User: The target is a response regulator receiver domain-containing protein from Actinomycetes. Where does my binder sit on it?

Target: MATVLIVEDDPLIASFIQKALVRRGHDVEWVQTGKAALDRIDKTGVDLQLLDLGLPDIDGLDVLRQLKERGDQTPVIVITSRSDPVDRSKAESFGVKAYLTKPFPLADLFALVDAAL

Starting binder: DEEEDIELLVDYLEFLMAEMQRALARAMRELAEGEIDDEEALERARRAVDRFEELLEEAIDFYFPDASRGEKREVLRKVFRELAEEARRRAQ

Predicted starting complex, target first:
Amino acid sequence: MATVLIVEDDPLIASFIQKALVRRGHDVEWVQTGKAALDRIDKTGVDLQLLDLGLPDIDGLDVLRQLKERGDQTPVIVITSRSDPVDRSKAESFGVKAYLTKPFPLADLFALVDAAL
Amino acid sequence: DEEEDIELLVDYLEFLMAEMQRALARAMRELAEGEIDDEEALERARRAVDRFEELLEEAIDFYFPDASRGEKREVLRKVFRELAEEARRRAQ
């Protein structure tokens, strides 16, 4: 059992991922903004972050940058509609575990989560 | 349990439909703005539909790997029916 933080402003995909991971035995929390994600990570106890780059307040790449500046070691899987290779390269430079573009196979989501935990 | 699998597939199908719709809308906007031509817009539309079908089939295969084609078709029918019922409830 692990605590997974979903950082996603779209309730449709957030609800789906939450239900899927809770069924697999994880505790799941959901925030809709990058600032909320940073605040939540500061309180510790998050084992994995599923991070969308297209957030309403700040760019998810800026979330990654700030986490690196803070020395945060929480594993991150990026889940996003942004398919630009530059965005993937920047995310990879921050040490994310994976970069998953929407829409994605269910099996890929589950395998990546299992591997990151 | 099969009922929980169906509920998850319904949510996933809704997500896939929304993603397909976003891809189509983006292609249409870019065509209207002159960023792509009509052949590029058509290709993007076809890819979005093909991706939707591929992912849906894979998701059914993931939860029902030993099911026959007929059984998978029945699963799809159940998923579609439940999605329509959920859409009706949200419209209330």

Expert: Its first two helices cover a hydrophobic patch formed by target Ile13, Phe16, Pro103, Phe104, Leu106 and Phe110, bordered by the charged Asp10, Lys19 and Arg23. All structures and binding effects here are computed, not measured.

User: Each step mutates the best design so far, the template. Should L16K/A18S/F62L bind worse than the starting one?

Expert: Yes, far worse by prediction. In the template, binder Phe62 rests on target Ala107 and Phe110, while binder Leu16 and Ala18 only graze the surface. The variant has no reliable pose, so contacts cannot identify the cause.

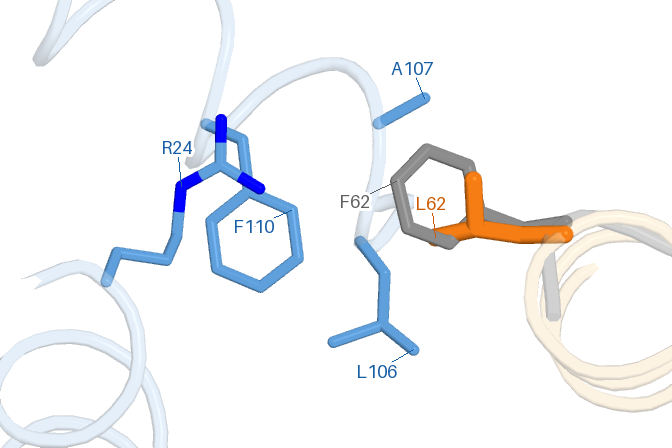
F62L overlaid on the template's pose, with the old side chain gray, the new orange, and target Ala107 and Phe110 among the blue residues. Throughout, dashed lines are the polar contacts of just the one model drawn; the text goes by what most predictions agree on, which may be fewer bonds.

User: Would M28K/L42K bind less well than the template?

Expert: No, about as well in the prediction. Neither position engages the target before or after, which probably explains why lysines are tolerated.

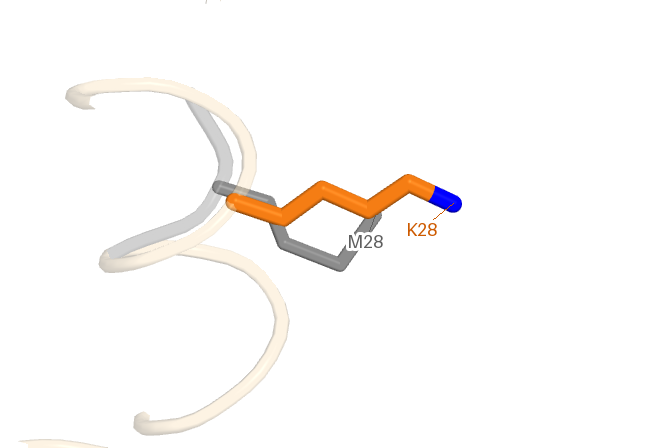
M28K, with no target residue near enough to draw.

User: Is my colleague right that L8Q/Y12K binds more poorly?

Expert: Yes, predicted binding is much poorer. Binder Leu8 covers target Phe16 and Ala20, whereas glutamine lies against target Arg23. Lysine keeps binder Tyr12's hydrogen bond to the target Phe104 backbone but loses target Leu106. Both mutations plausibly leave hydrophobic surface poorly covered.

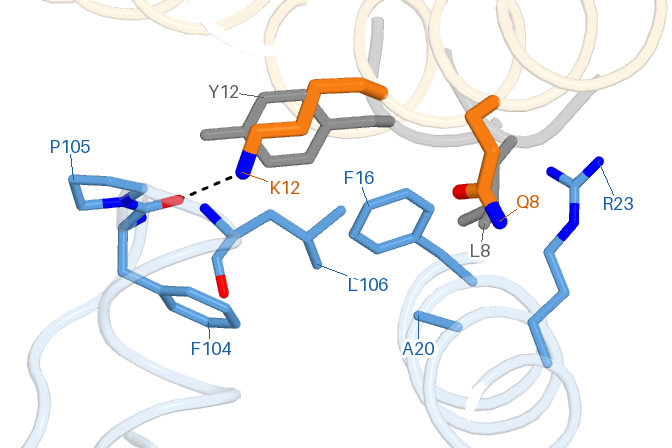
L8Q/Y12K near target Phe16, Ala20, Arg23 and Leu106.

User: Does E14D/F15Q enhance affinity, reduce it or leave it unchanged?

Expert: It sharply reduces predicted affinity. Binder Phe15 nestles among target Ile13, Lys102, Pro103 and Phe104. Of these, glutamine keeps only Ile13, adding a hydrogen bond to target Asp10. Binder Asp14 loses target Leu12, and the pose moves. A polar amide probably cannot replace the ring, though neither mutation is isolated.

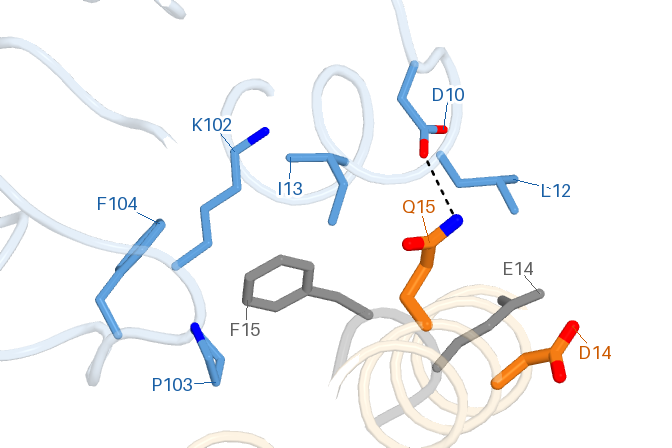
E14D/F15Q near target Asp10, Leu12, Ile13 and Phe104.

User: What does E4D/A59I do to affinity?

Expert: It lowers computed affinity. Shortening binder Glu4 exchanges its salt bridge with target Arg23 for a backbone hydrogen bond. Binder Ile59 meets target Leu106 as alanine does, but binder Tyr63 loses that contact, perhaps through crowding.

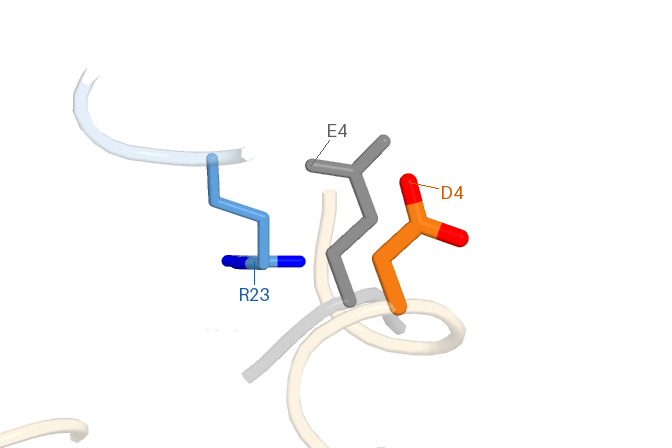
E4D beside target Arg23.

User: With D11Q/R22L/L55F, is binding predicted to drop?

Expert: No, it is predicted to stay level. Binder Gln11 trades a salt bridge with target Lys19 for packing there and a hydrogen bond to target Ser15. Binder Leu22 gives up arginine's salt bridge to target Asp10. Binder Phe55 covers target Pro103, Phe104 and Pro105 as leucine does. Gains and losses may cancel.

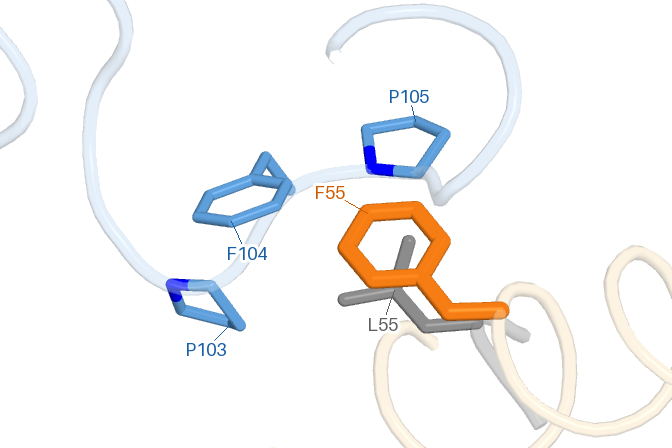
L55F against target Pro103, Phe104 and Pro105.

User: Should I expect D5L/Y12L/E19R to bind worse?

Expert: Yes, the prediction is far worse. The mutations remove binder Asp5's salt bridge partner for target Arg23 and binder Tyr12's ring, and put a positive charge near target Lys102. Any could hurt, but the variant's placement is too uncertain to say.

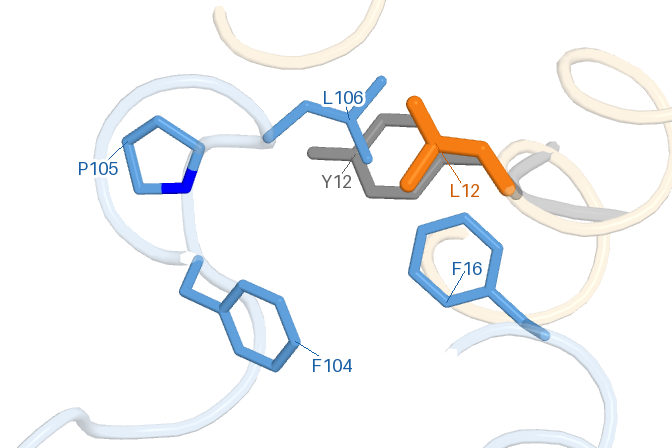
Y12L overlaid on the template's pose near target Phe16, Phe104 and Leu106.

User: Would E19M/Y63L bind less well?

Expert: No, it is predicted to bind better and becomes the template. Binder Met19 keeps glutamate's contacts with target Lys102 and Pro103 and adds target Ile13, so a flexible nonpolar chain seems to suit this spot. Binder Leu63 retains target Leu106, and binder Leu8 now reaches target Leu106 and Phe110. The gain belongs to the pair, and comes despite binder Glu4 losing its salt bridge.

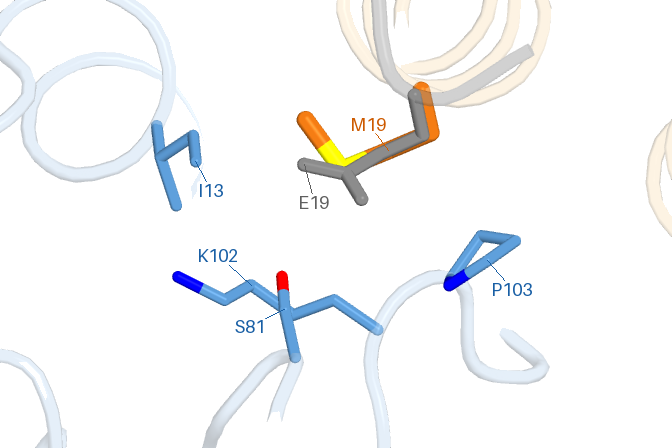
E19M near target Ile13, Lys102 and Pro103.

User: My colleague thinks Y12R/L55F binds more poorly. Is that true?

Expert: Yes, much more poorly in the model. Binder Tyr12 packs against target Leu106 and now hydrogen-bonds to its backbone, and arginine does neither. Binder Phe55 preserves leucine's contacts and appears earlier in a neutral variant, so losing the tyrosine is the likelier cause.

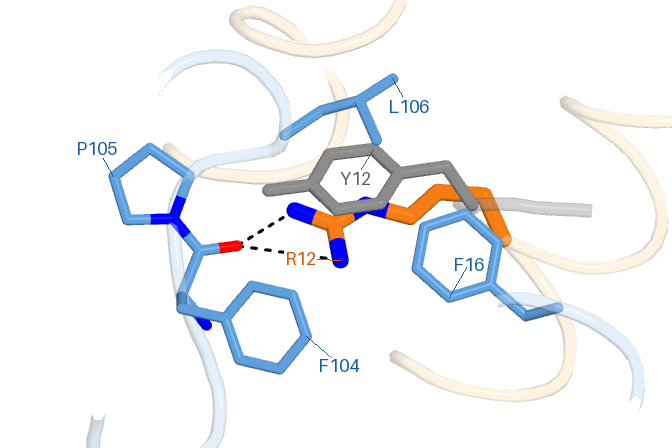
Y12R near target Phe16, Phe104 and Leu106.

User: How would you categorise D11E/A18L/R90M?

Expert: As affinity-enhancing by prediction, so it becomes the template. Binder Glu11 replaces aspartate's salt bridge to target Lys19 with packing along target Ser15, Phe16 and Lys19, plus hydrogen bonds to Ser15 and the Phe16 backbone. Binder Leu18 reaches target Ile13, where alanine touches target Leu12. Binder position 90 stays clear of the target. Longer reach at 11 and 18 may help, but neither is tested alone.

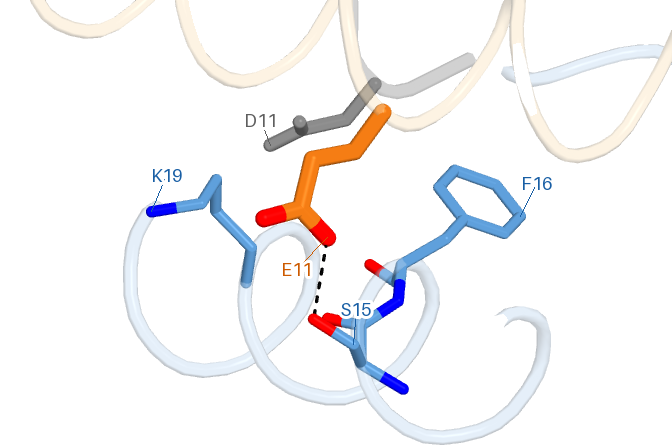
D11E against target Ser15, Phe16 and Lys19.

User: How does E4Q/L16A/F62Q affect affinity?

Expert: Predicted affinity falls. Binder Gln4 loses glutamate's hold on target Arg23, and binder Ala16 loses a faint contact with target Pro103. Binder Gln62 still meets target Leu106, Ala107 and Phe110, but an amide probably suits them less than phenylalanine does.

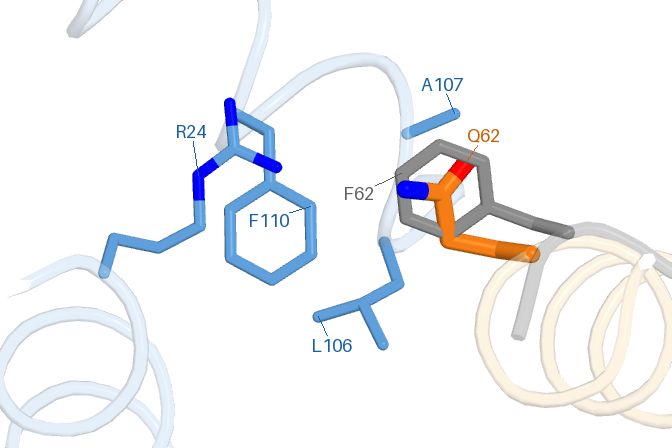
F62Q near target Leu106, Ala107 and Phe110.

User: Assume E7A/E14H/F15W. Is binding predicted to drop?

Expert: Yes, it is predicted to drop. Binder position 7 still skims target Lys19, and 14 still meets target Leu12. Binder Trp15 keeps phenylalanine's contacts and adds target Leu12, yet binder Leu18 loses target Ile13. The larger ring may disturb its neighbours.

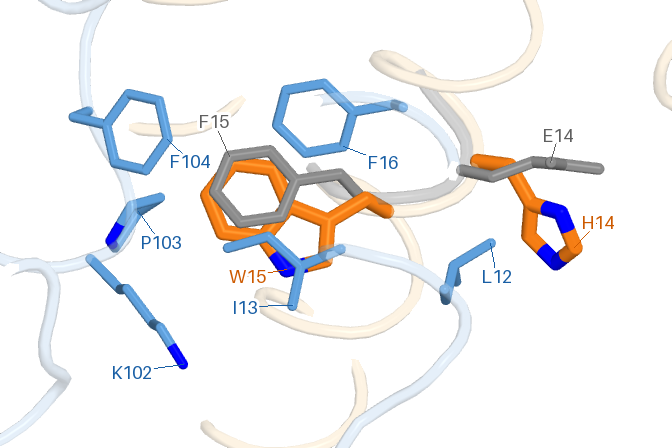
E14H/F15W near target Leu12, Ile13, Phe16 and Phe104.

User: Should D5Q/F15W/A59M bind worse than the template?

Expert: Yes, far worse as computed. Binder Gln5 cannot keep aspartate's salt bridge to target Arg23, and binder Glu4 loses its own. Binder Trp15 lacks phenylalanine's contact with target Phe16, while binder Met59 stays on target Leu106. Lost charge pairing and added bulk may both contribute.

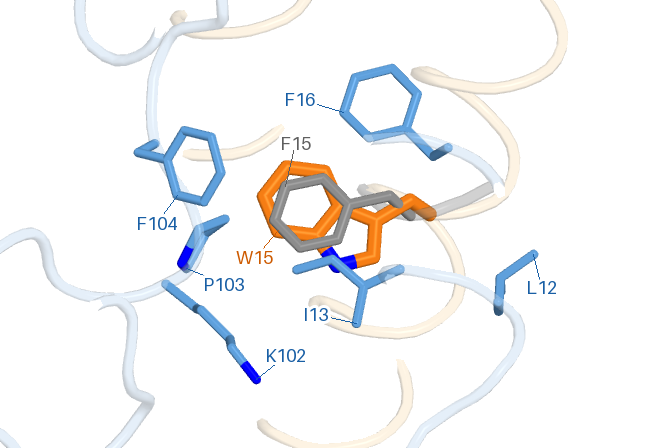
F15W near target Ile13, Phe16, Pro103 and Phe104.

User: Would E4D/R22Y/A59L bind less well?

Expert: Yes, much less well in the prediction. Binder Asp4 lets go of target Arg23, and binder Tyr22 replaces the salt bridge to target Asp10 with a hydrogen bond. Binder Leu59 keeps target Leu106. Every enlargement of binder Ala59 accompanies a setback, suggesting limited room, though always with other mutations present.

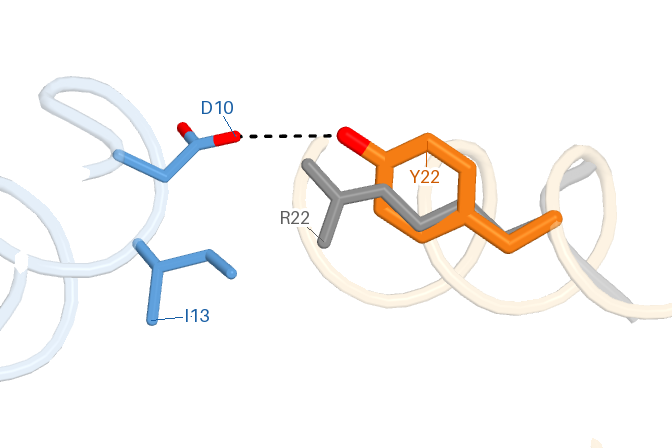
R22Y near target Asp10 and Ile13.

User: Does E7D/E14K bind more poorly, as my colleague believes?

Expert: No, predicted binding is comparable. Binder Asp7 brushes target Lys19 and binder Lys14 lies against target Leu12, as the glutamates do. Position 14 may need chain length more than a particular charge.

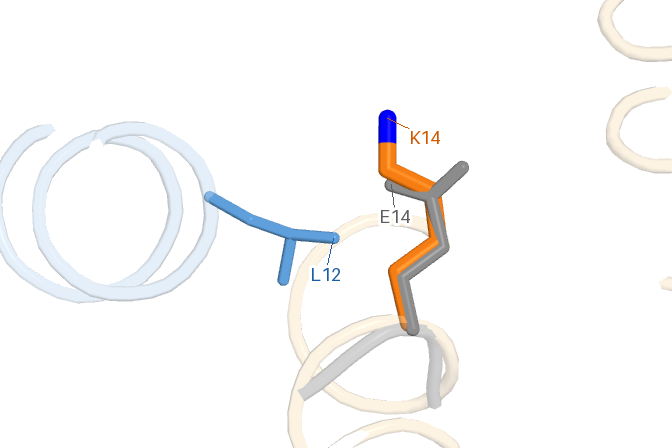
E14K beside target Leu12.

User: Which category fits L18Q/R22Y/L55S?

Expert: Strongly affinity-reducing, by prediction. Binder Gln18 loses target Ile13, and binder Tyr22 loses target Asp10. Binder Ser55 only grazes target Pro103, where leucine spans Pro103 to Pro105, and the binder repositions. Lost hydrophobic packing is a likely cause, since a neutral variant also lacks the Asp10 bridge.

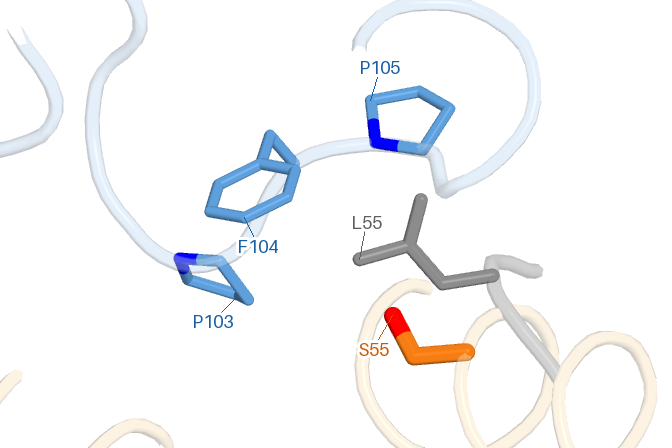
L55S near target Pro103, Phe104 and Pro105.

User: What does E7D/E58Q do to affinity?

Expert: Nothing meaningful, as predicted affinity holds steady. Binder positions 7 and 58 remain at the fringe, by target Lys19 and Pro105 respectively, so their side chains probably contribute little.

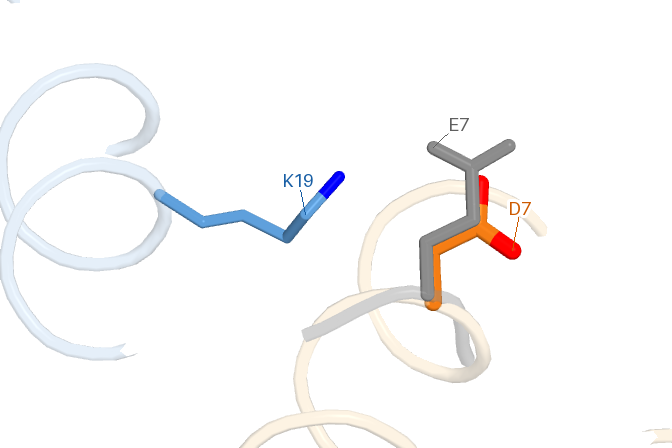
E7D beside target Lys19.

User: With R51Y/F62L introduced, is binding predicted to drop?

Expert: No, it is predicted to stay level. Binder Tyr51 settles on target Pro103, which arginine only skims. Binder Leu62 keeps phenylalanine's contacts with target Leu106, Ala107 and Phe110. This suggests F62L alone does not explain the first step's result.

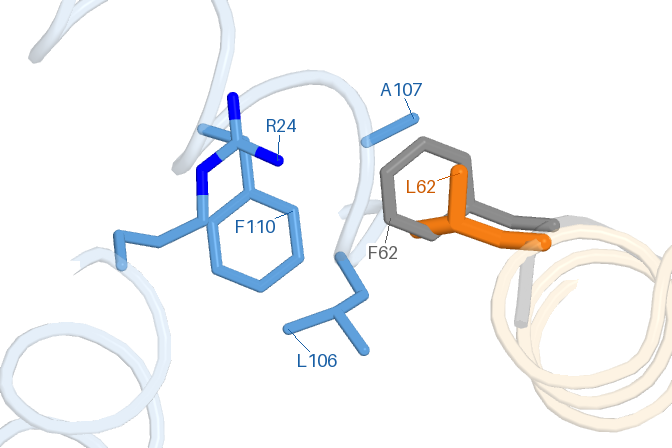
F62L against target Leu106, Ala107 and Phe110.

User: Which design is best overall, and what does this target want?

Expert: The best carries D11E/A18L/E19M/Y63L/R90M, has a confidently modelled interface and is predicted to bind better than the start.

Final binder: DEEEDIELLVEYLEFLMLMMQRALARAMRELAEGEIDDEEALERARRAVDRFEELLEEAIDFLFPDASRGEKREVLRKVFRELAEEARRMAQ

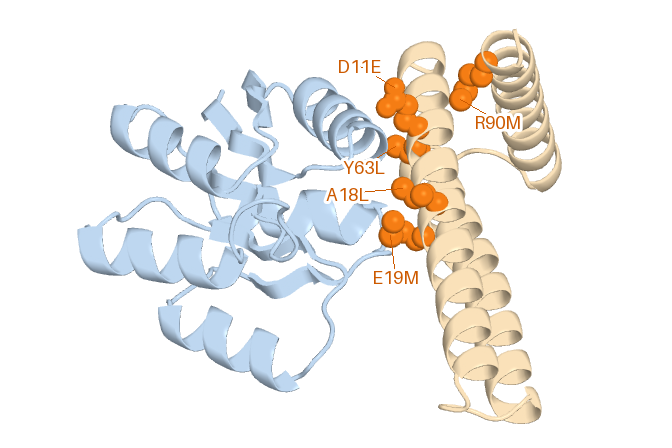
The final complex, with the target pale blue, the binder pale orange and mutated side chains as orange spheres.

The predictions favor a hydrophobic centre: binder Leu8 and Tyr12 over target Phe16, with the tyrosine also bonding to the target Phe104 backbone, and binder Phe15 between target Ile13 and Phe104. They favor binder Leu18 and Met19 against target Ile13, leucine or phenylalanine at binder 55 and 62, alanine at 59 and leucine at 63.

At the rim, they favor binder Glu11 along target Ser15 and Lys19, and binder Glu4 and Asp5 near target Arg23, although Glu4's salt bridge can lapse without a predicted penalty. Binder positions 7, 14, 28, 42, 51 and 58 appear more tolerant.

They disfavor replacing binder Tyr12 or Phe15, enlarging Ala59, tyrosine at 22, and polar side chains at 8, 18, 55 or 62. Because the mutations come in groups, each preference remains an inference.